The target is a bacterial protein annotated as a glutathione S-transferase, and the sequence used here may be just one domain of it. The binder, a nanobody, meets it where a strand runs beside a helix.

Target sequence: MRTIYKICPDSAWRQAERDGVFRGSADDVRDGFIHFSTATQVEGTARKHFVGQTGLLLIAIDADGLGEALRWEISRGGEPFPHLYGELDLRHVTAVLDMPARADGYHDIPELAP

Starting nanobody: EVQLVESGGGLVKPGGSLRLSCAASGFTVSESTMAWFRQAPGKEREFVSAISAGGTTLYADSVKGRFTISRDNAKNSLYLQMNSLRAEDTAVYYCAAGFLPVITNSIRLFDVWGQGTLVTVSS

The predicted pose of the binder on its target:
């Protein structure tokens, strides 16, 4: 099993729970796919896009369950990032963890499965 | 009516053990994510441990190796075995349930709460 991650505000997660699917952030909708991170990419994503934000969750997803809609595409820094072309069905979610903001605006990243 | 009722709290000396119980009614614990949180005087309620519907467990770092979460599906109950207790474990302990079967430590994802049971660790 390979785990991938989405950083998401708790309000967006609560909406996804009501819907049974996660449809993506505003950026995901504009780009046409849901952006995820691997365990080693999460800290970089948090530092680049989420500095100073509170109320964030880290959503763990079983990548093996997503099929061909999940594509690994080259992005920042020349490394592949997982992109889902479609909605995320919540049955593929394996954990929902707090990602608390520190006083310096960066985040405490929980221990992640590879 | 959905309800959680904790029991088993009390006074214990440092190094001692307690077992907390949480009886659930109105829903099935085996289909829910169940958790223990605690609140020490003057502090915010904090995550202690959780168990998912699938049996995956999660522990706060401060309790790993000392506390064990478990459930008994036949009795529709959740337990917390607390060993090697320390003064800093003194708190009101709360049982909580979330209705999606996803393992989580996030307090906002738990919808049903018990009344709490007091654990005091003191000489």
């Amino acid at each position: 099993m390979r785990t991938i991650y989405k950083i998401c505000p708790d309000s967006a997660w609560r909406q996804a729970e009501r819907d049974g699917v996660f449809r993506g952030s505003a950026d995901d909708v504009r780009d046409g796919f849901i952006h995820f991170s691997t365990a080693t990419q999460v800290e970089g994503t948090a530092r680049k896009h989420f500095v100073g934000q509170t109320g964030l969750l880290l959503i763990a997803i079983d990548a093996d369950g997503l099929g061909e809609a999940l594509r690994w595409e080259i992005s920042r820094g020349g490394e592949p990032f997982p992109h889902l072309y479609g909605e995320l069905d919540l049955r593929h979610v394996t954990a929902v963890l707090d990602m608390p903001a520190r006083a310096d605006g960066y985040h405490d990243i929980p221990e992640l499965a590879p | 009516e959905v309800q959680l009722v904790e029991s088993g709290g009390g006074l214990v000396k440092p190094g001692g053990s307690l077992r907390l119980s949480c009886a659930a009614s109105g829903f099935t614990v085996s289909e829910s994510t169940m958790a223990w949180f605690r609140q020490a005087p003057g502090k915010e309620r904090e995550f202690v441990s959780a168990i998912s519907a699938g049996g995956t467990t999660l522990y706060a770092d401060s309790v790993k190796g000392r506390f064990t979460i478990s459930r008994d599906n036949a009795k529709n109950s959740l337990y917390l075995q607390m060993n090697s207790l320390r003064a800093e474990d003194t708190a009101v302990y709360y049982c909580a349930a979330g209705f999606l079967p996803v393992i989580t430590n996030s307090i906002r994802l738990f919808d049903v709460w018990g009344q709490g049971t007091l654990v005091t660790v003191s000489s």

The site includes the target's strand from V93 to D98 and its helix residues D10, W13, R14 and E17. The nanobody reaches both with its CDR3 loop. Every change below is made in the binder, in CDR3 unless stated otherwise. All structures are computed models, so the binding outcomes are predictions rather than measurements.

What happens when the starting design takes S106→K and R108→K? Binder S106 hydrogen-bonds to target D98, while binder R108 rests against target D10 and forms a salt bridge with it. The variant ranks far worse and cannot be placed reliably on the target. Lysine could in principle pair with either aspartate, so side-chain size or shape probably matters as well as charge.

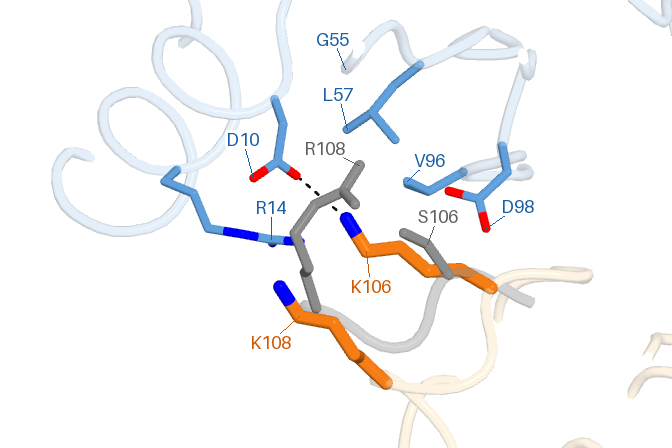
S106→K and R108→K are shown near target D10, R14 and D98, with old side chains in gray, new ones in orange and target residues in blue. Each close-up shows one of several predicted models, with close polar atoms joined by dashes; some don't hold up in repeat predictions, and the text doesn't count them.

How do I103→M and N105→Y fare? Binder I103 lies against target A95 and makes a backbone-to-backbone hydrogen bond with V96. Binder N105 touches target L97 and hydrogen-bonds to the backbone of D98. The predicted loss is large, and no dependable binding arrangement emerges. A bulky tyrosine may be unable to reproduce asparagine's bond, though methionine could also contribute.

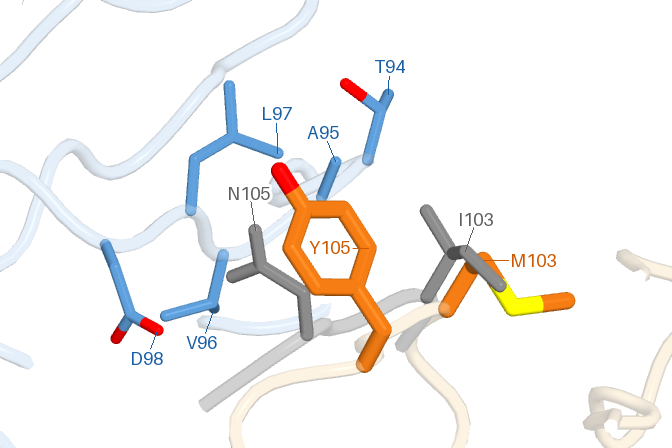
I103→M and N105→Y appear beside the target strand from T94 to D98.

What about I103→Y with T104→L? Alongside the isoleucine's contacts with target A95 and V96, binder T104 sits against V96 and hydrogen-bonds to its backbone. This pair is predicted to be severely damaging, leaving the binder's position uncertain. Leucine has no hydroxyl to offer, and either larger side chain might crowd the strand.

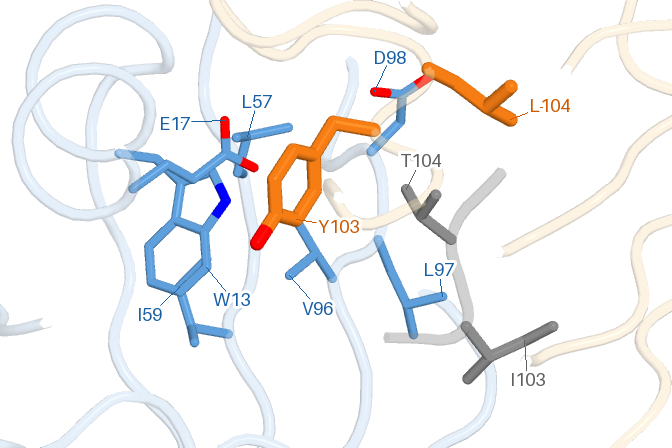
I103→Y and T104→L are overlaid on the earlier design's pose, near target W13, V96 and L97.

What follows from F99→R and D111→W? Binder F99 has no lasting contact with the target, whereas binder D111 forms a salt bridge with target R14. The modelled interface improves, and this variant becomes the current lead, carrying both changes forward. Neither new residue holds a steady target contact. The salt bridge is gone, and binder R108 now sits near the like-charged target R14, so the contacts do not explain the gain.

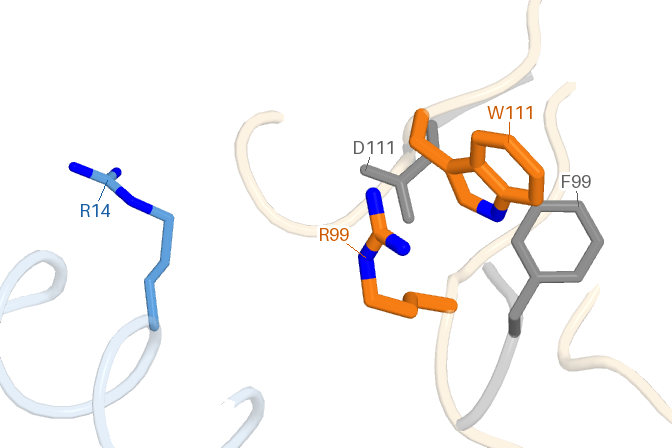
F99→R and D111→W are shown with target R14.

How does the current lead respond to I103→L and R108→E? The isoleucine lies on target A95, and the arginine pairs with target D10 close to R14. The modelled interaction gets much weaker. Leucine keeps the A95 contact and the backbone bond to V96, while glutamate forms a salt bridge with R14 but sits near the negative D10. Turning attraction to D10 into repulsion plausibly costs more than the new bridge returns.

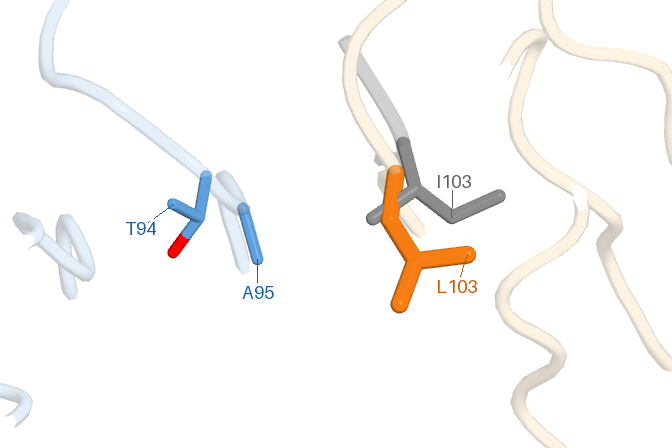
I103→L is shown beside target T94 and A95.

What do L100→F and N105→G do? Binder L100 leans on target E17 in the helix, and binder N105 engages target L97 and the D98 backbone. The variant ranks far below the current lead, with no trustworthy placement. Glycine removes a side chain and makes the loop more flexible, which may loosen its hold on the strand, but the phenylalanine's effect cannot be separated out.

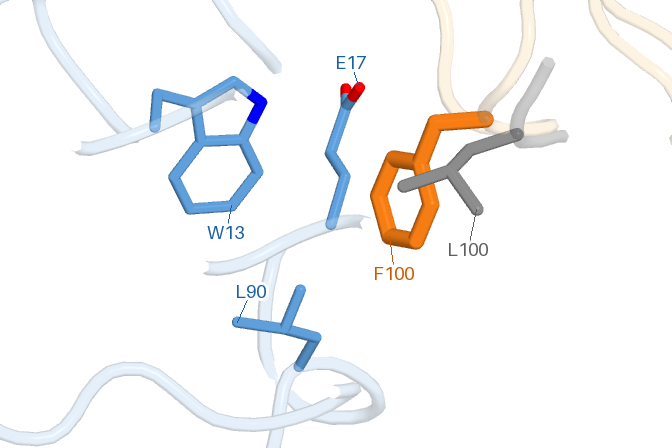
L100→F is shown among target W13, E17 and L90.

Where do I103→V and R108→Y leave the design? The old residues meet target A95 and V96 on the strand and D10 on the helix, respectively. The result is a predicted loss. Valine preserves the strand contacts, and tyrosine still touches D10 but forms no salt bridge. Binder L109 also loses contact with target R14, so the cost probably arises on the helix side.

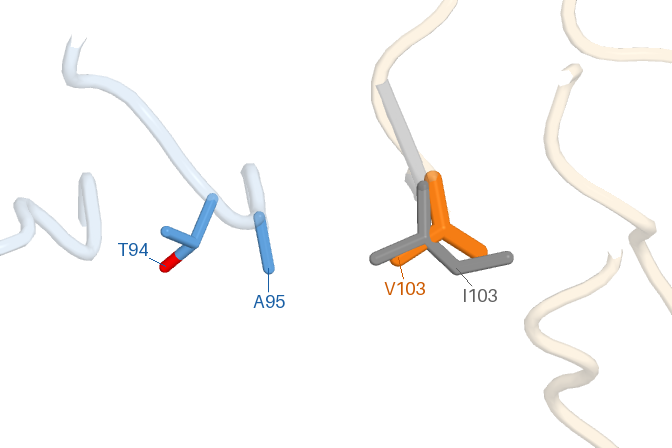
I103→V appears next to target T94 and A95.

What if I103→L is paired with S106→G? Here the isoleucine on target A95 changes along with the serine that bonds to target D98. The variant ranks worse. Leucine again keeps the strand contacts, but glycine only grazes target V96 and D98. The missing hydrogen bond is the likeliest cause, although a subtler cost from leucine remains possible.

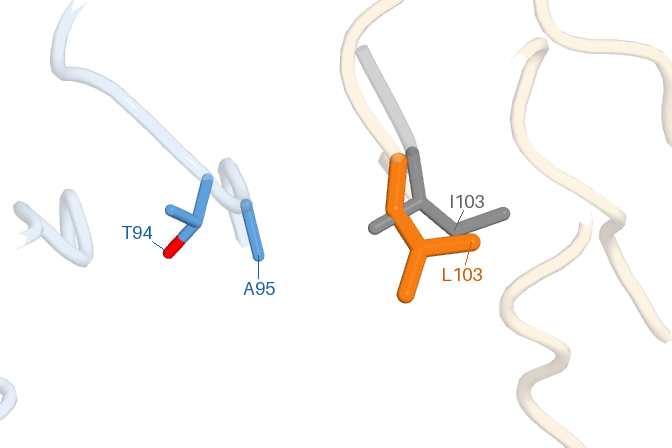
Target T94 and A95 are drawn with the I103→L change.

What comes of S106→N with R108→H? The serine hydrogen-bonds to target D98, and the arginine bridges to target D10. The modelled interface deteriorates sharply. Asparagine keeps the D98 bond and reaches target L57, and binder N105 gains contact with D98. Histidine, however, touches D10 without a salt bridge, and binder L109 parts from target R14. Shorter and mostly neutral, histidine seems a poor substitute for arginine.

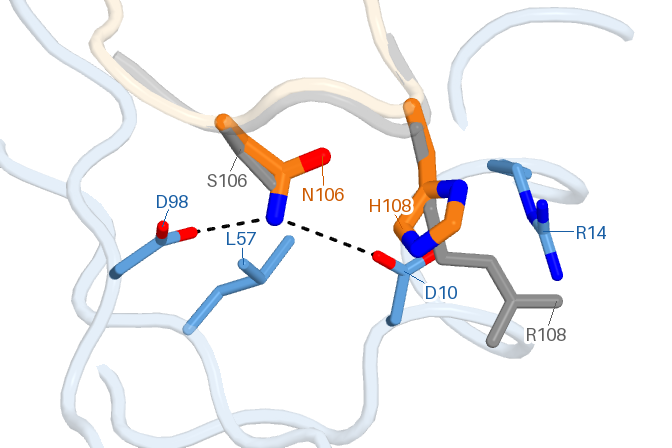
S106→N and R108→H are shown with target D10, R14, L57 and D98.

How do T104→V and R108→Y compare with the current lead? The threonine bonds to the backbone of target V96, and the arginine pairs with target D10. A large predicted loss follows, and the model finds no convincing fit. Valine resembles threonine in shape but lacks its hydroxyl, while tyrosine lacks arginine's charge, so polar links to both strand and helix may be lost.

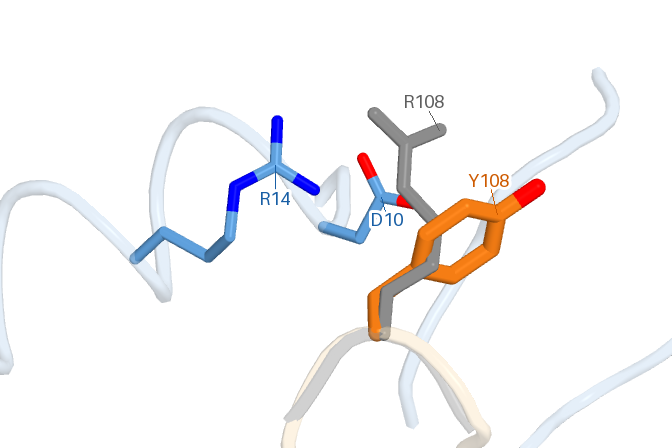
R108→Y is superimposed on the earlier design's pose beside target D10 and R14.

What is the effect of N105→I and R108→K? The asparagine contacts target L97 and the D98 backbone, while the arginine reaches target D10. Together the changes are predicted to be highly damaging, and the complex is too uncertain to read contacts from. Isoleucine cannot hydrogen-bond through its side chain, and lysine lacks arginine's broad, flat charged group. Either could matter.

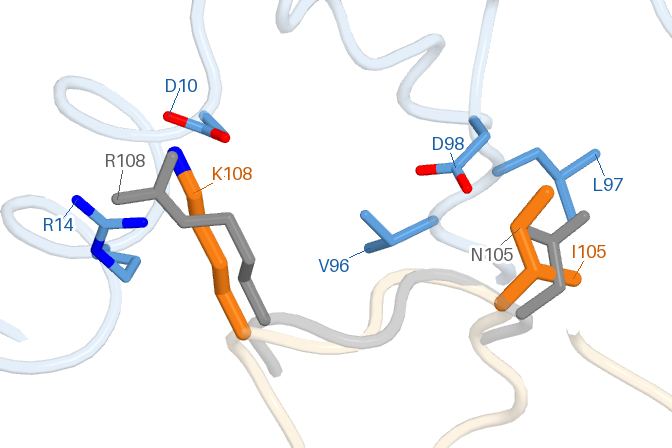
N105→I and R108→K are laid onto the earlier design's pose, near target D10, L97 and D98.

What happens with R99→F and L100→F? Binder R99 has no steady partner on the target, and binder L100 rests on target E17. The variant ranks far worse. The restored F99 also makes no lasting contact, and F100 only brushes E17. A rigid ring may fit against the helix less well than leucine does, although the change at 99 could share the blame.

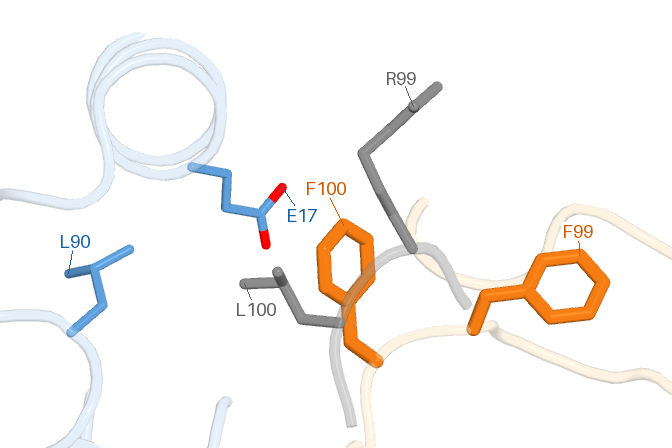
R99→F and L100→F are shown with target E17 and L90.

How does L58→M, in CDR2, combine with S106→N? Binder L58 lightly touches target L97, and binder S106 bonds to target D98. The predicted loss is steep, with no reliable docking arrangement. Asparagine keeps the D98 bond in an earlier variant, so the known contacts offer no clear explanation, and neither change can be singled out.

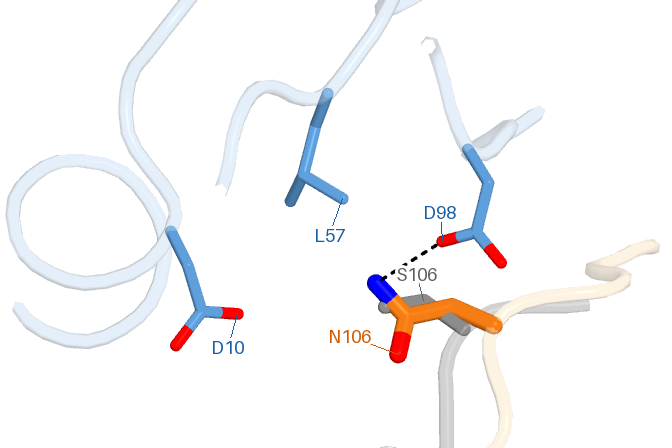
S106→N appears with target D10, L57 and D98.

What about I103→T and S106→A? The isoleucine covers target A95, and the serine offers a hydrogen bond to target D98. This variant ranks much worse, and its placement is unresolved. Alanine removes the hydroxyl at 106 while threonine reduces the nonpolar surface at 103, which may loosen the loop at separate points along the strand.

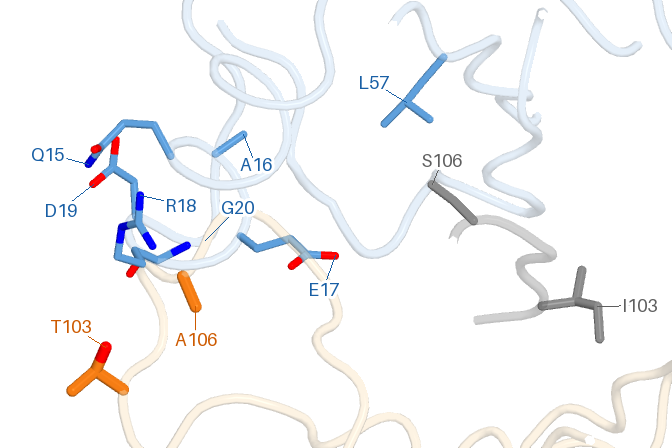
I103→T and S106→A are overlaid on the earlier design's pose, with target Q15 to G20 and L57 drawn.

What do T104→S and N105→H bring? These neighbors hydrogen-bond to the target backbone at V96 and D98, respectively. The pair is predicted to be very damaging, and no well-defined complex results. Serine retains a hydroxyl, whereas histidine replaces a small amide with a ring, so chemistry casts more suspicion on the change at 105.

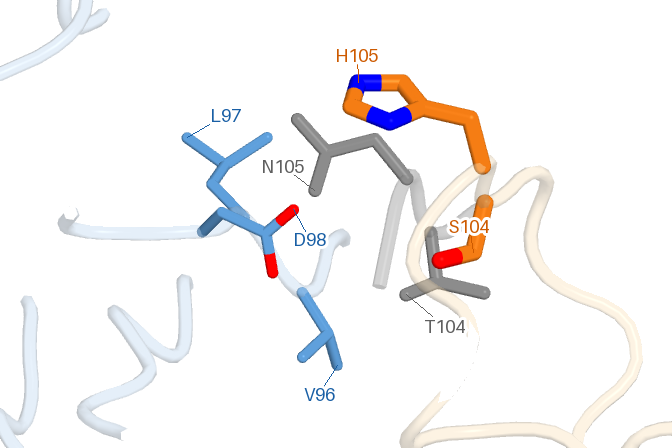
T104→S and N105→H are shown along target V96, L97 and D98.

How does the design take T104→D and R108→L? The threonine nestles against target V96 and bonds to its backbone, and the arginine pairs with target D10. The ranking is far worse, and the binder has no settled position. Aspartate probably suits the nonpolar V96 poorly and cannot ordinarily donate a side-chain hydrogen bond, while leucine cannot form a salt bridge.

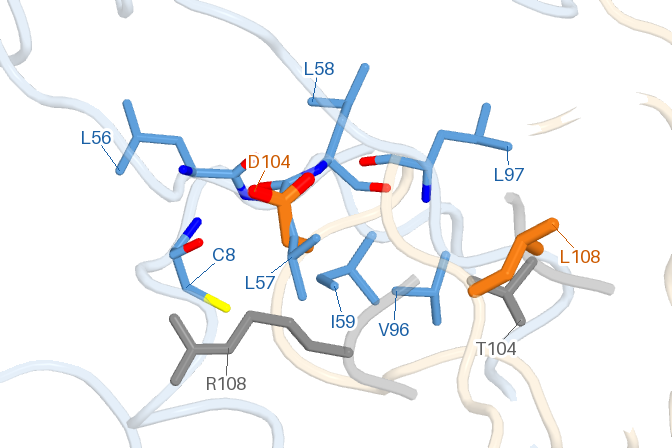
T104→D and R108→L are placed on the earlier design's pose, with target residues including L57, V96 and L97.

What results from G98→R and T104→S? Binder G98 makes no steady target contact, and binder T104 touches target V96 and bonds to its backbone. The modelled interaction gets stronger, and both changes join the current lead. Binder R98 forms a salt bridge with target E17, while S104 keeps threonine's contacts. The new charge pair is the likely source of the gain, though it is not tested alone. Serine's fit here also points to histidine as the trouble in the earlier pairing of T104→S with N105→H.

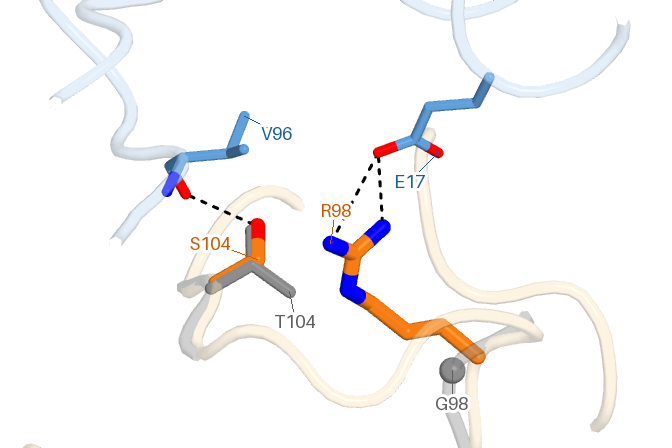
G98→R and T104→S are shown with target E17 and V96.

What if R99→F and W111→D restore the starting residues at those positions? Neither R99 nor W111 of the binder has a lasting target contact. The reversal is predicted to be tolerated, ranking about the same, so the current lead keeps R99 and W111. In the variant, D111 regains its salt bridge with target R14, and binder R108 is no longer close to that like charge. The earlier benefit of R99 and W111 may therefore depend on the rest of the loop.

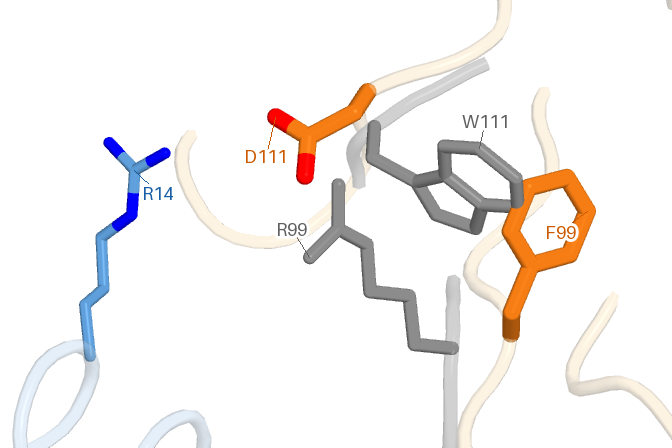
R99→F and W111→D appear with target R14.

How do I103→R and R108→Q fare? The isoleucine lies along target A95 and V96, and the original arginine bridges to target D10. The predicted loss is large, with no credible placement on the target. Glutamine gives up the charge that complements D10, and a long, charged side chain at 103 is probably ill suited to the small, nonpolar A95.

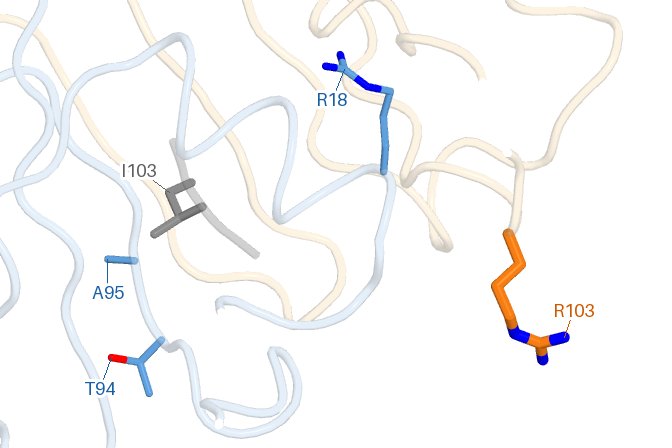
I103→R is superimposed on the earlier design's pose, with target R18, T94 and A95.

The best design overall carries G98→R, F99→R, T104→S and D111→W. It ranks far better than the starting nanobody, and its interface is predicted with confidence.

Final sequence: EVQLVESGGGLVKPGGSLRLSCAASGFTVSESTMAWFRQAPGKEREFVSAISAGGTTLYADSVKGRFTISRDNAKNSLYLQMNSLRAEDTAVYYCAARRLPVISNSIRLFWVWGQGTLVTVSS

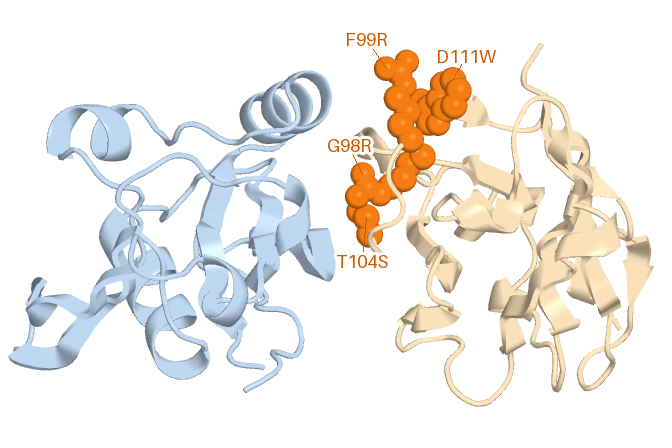
The whole final complex is shown with the target in pale blue, the binder in pale orange and the side chains that differ from the start as orange spheres.

For this target, the predictions favor a CDR3 loop that follows the strand closely and offers positive charges to the acidic residues of the helix. Because the changes come in pairs, preferences at single positions are inferences. Along the strand, binder V102, which is never varied, covers target V93 to A95. Position 103 appears to suit a branched nonpolar residue against A95, with its backbone bonded to V96. Leucine and valine can keep those contacts, but no variant that replaces isoleucine ranks better. Small polar side chains follow in the binder: serine or threonine at 104 for the target's V96 backbone, asparagine at 105 for the D98 backbone, and serine at 106 for D98.

At the helix, the predictions favor arginine at binder position 108 for target D10 and arginine at 98 for target E17, with binder L100 against E17 and the unvaried L109 spanning target R14 and V96. Binder positions 99 and 111 look more permissive, and a salt bridge to R14 appears dispensable. The models argue against replacing R108, even with lysine, against putting phenylalanine at 100, and against adding bulk or removing hydrogen-bonding groups at 104 to 106.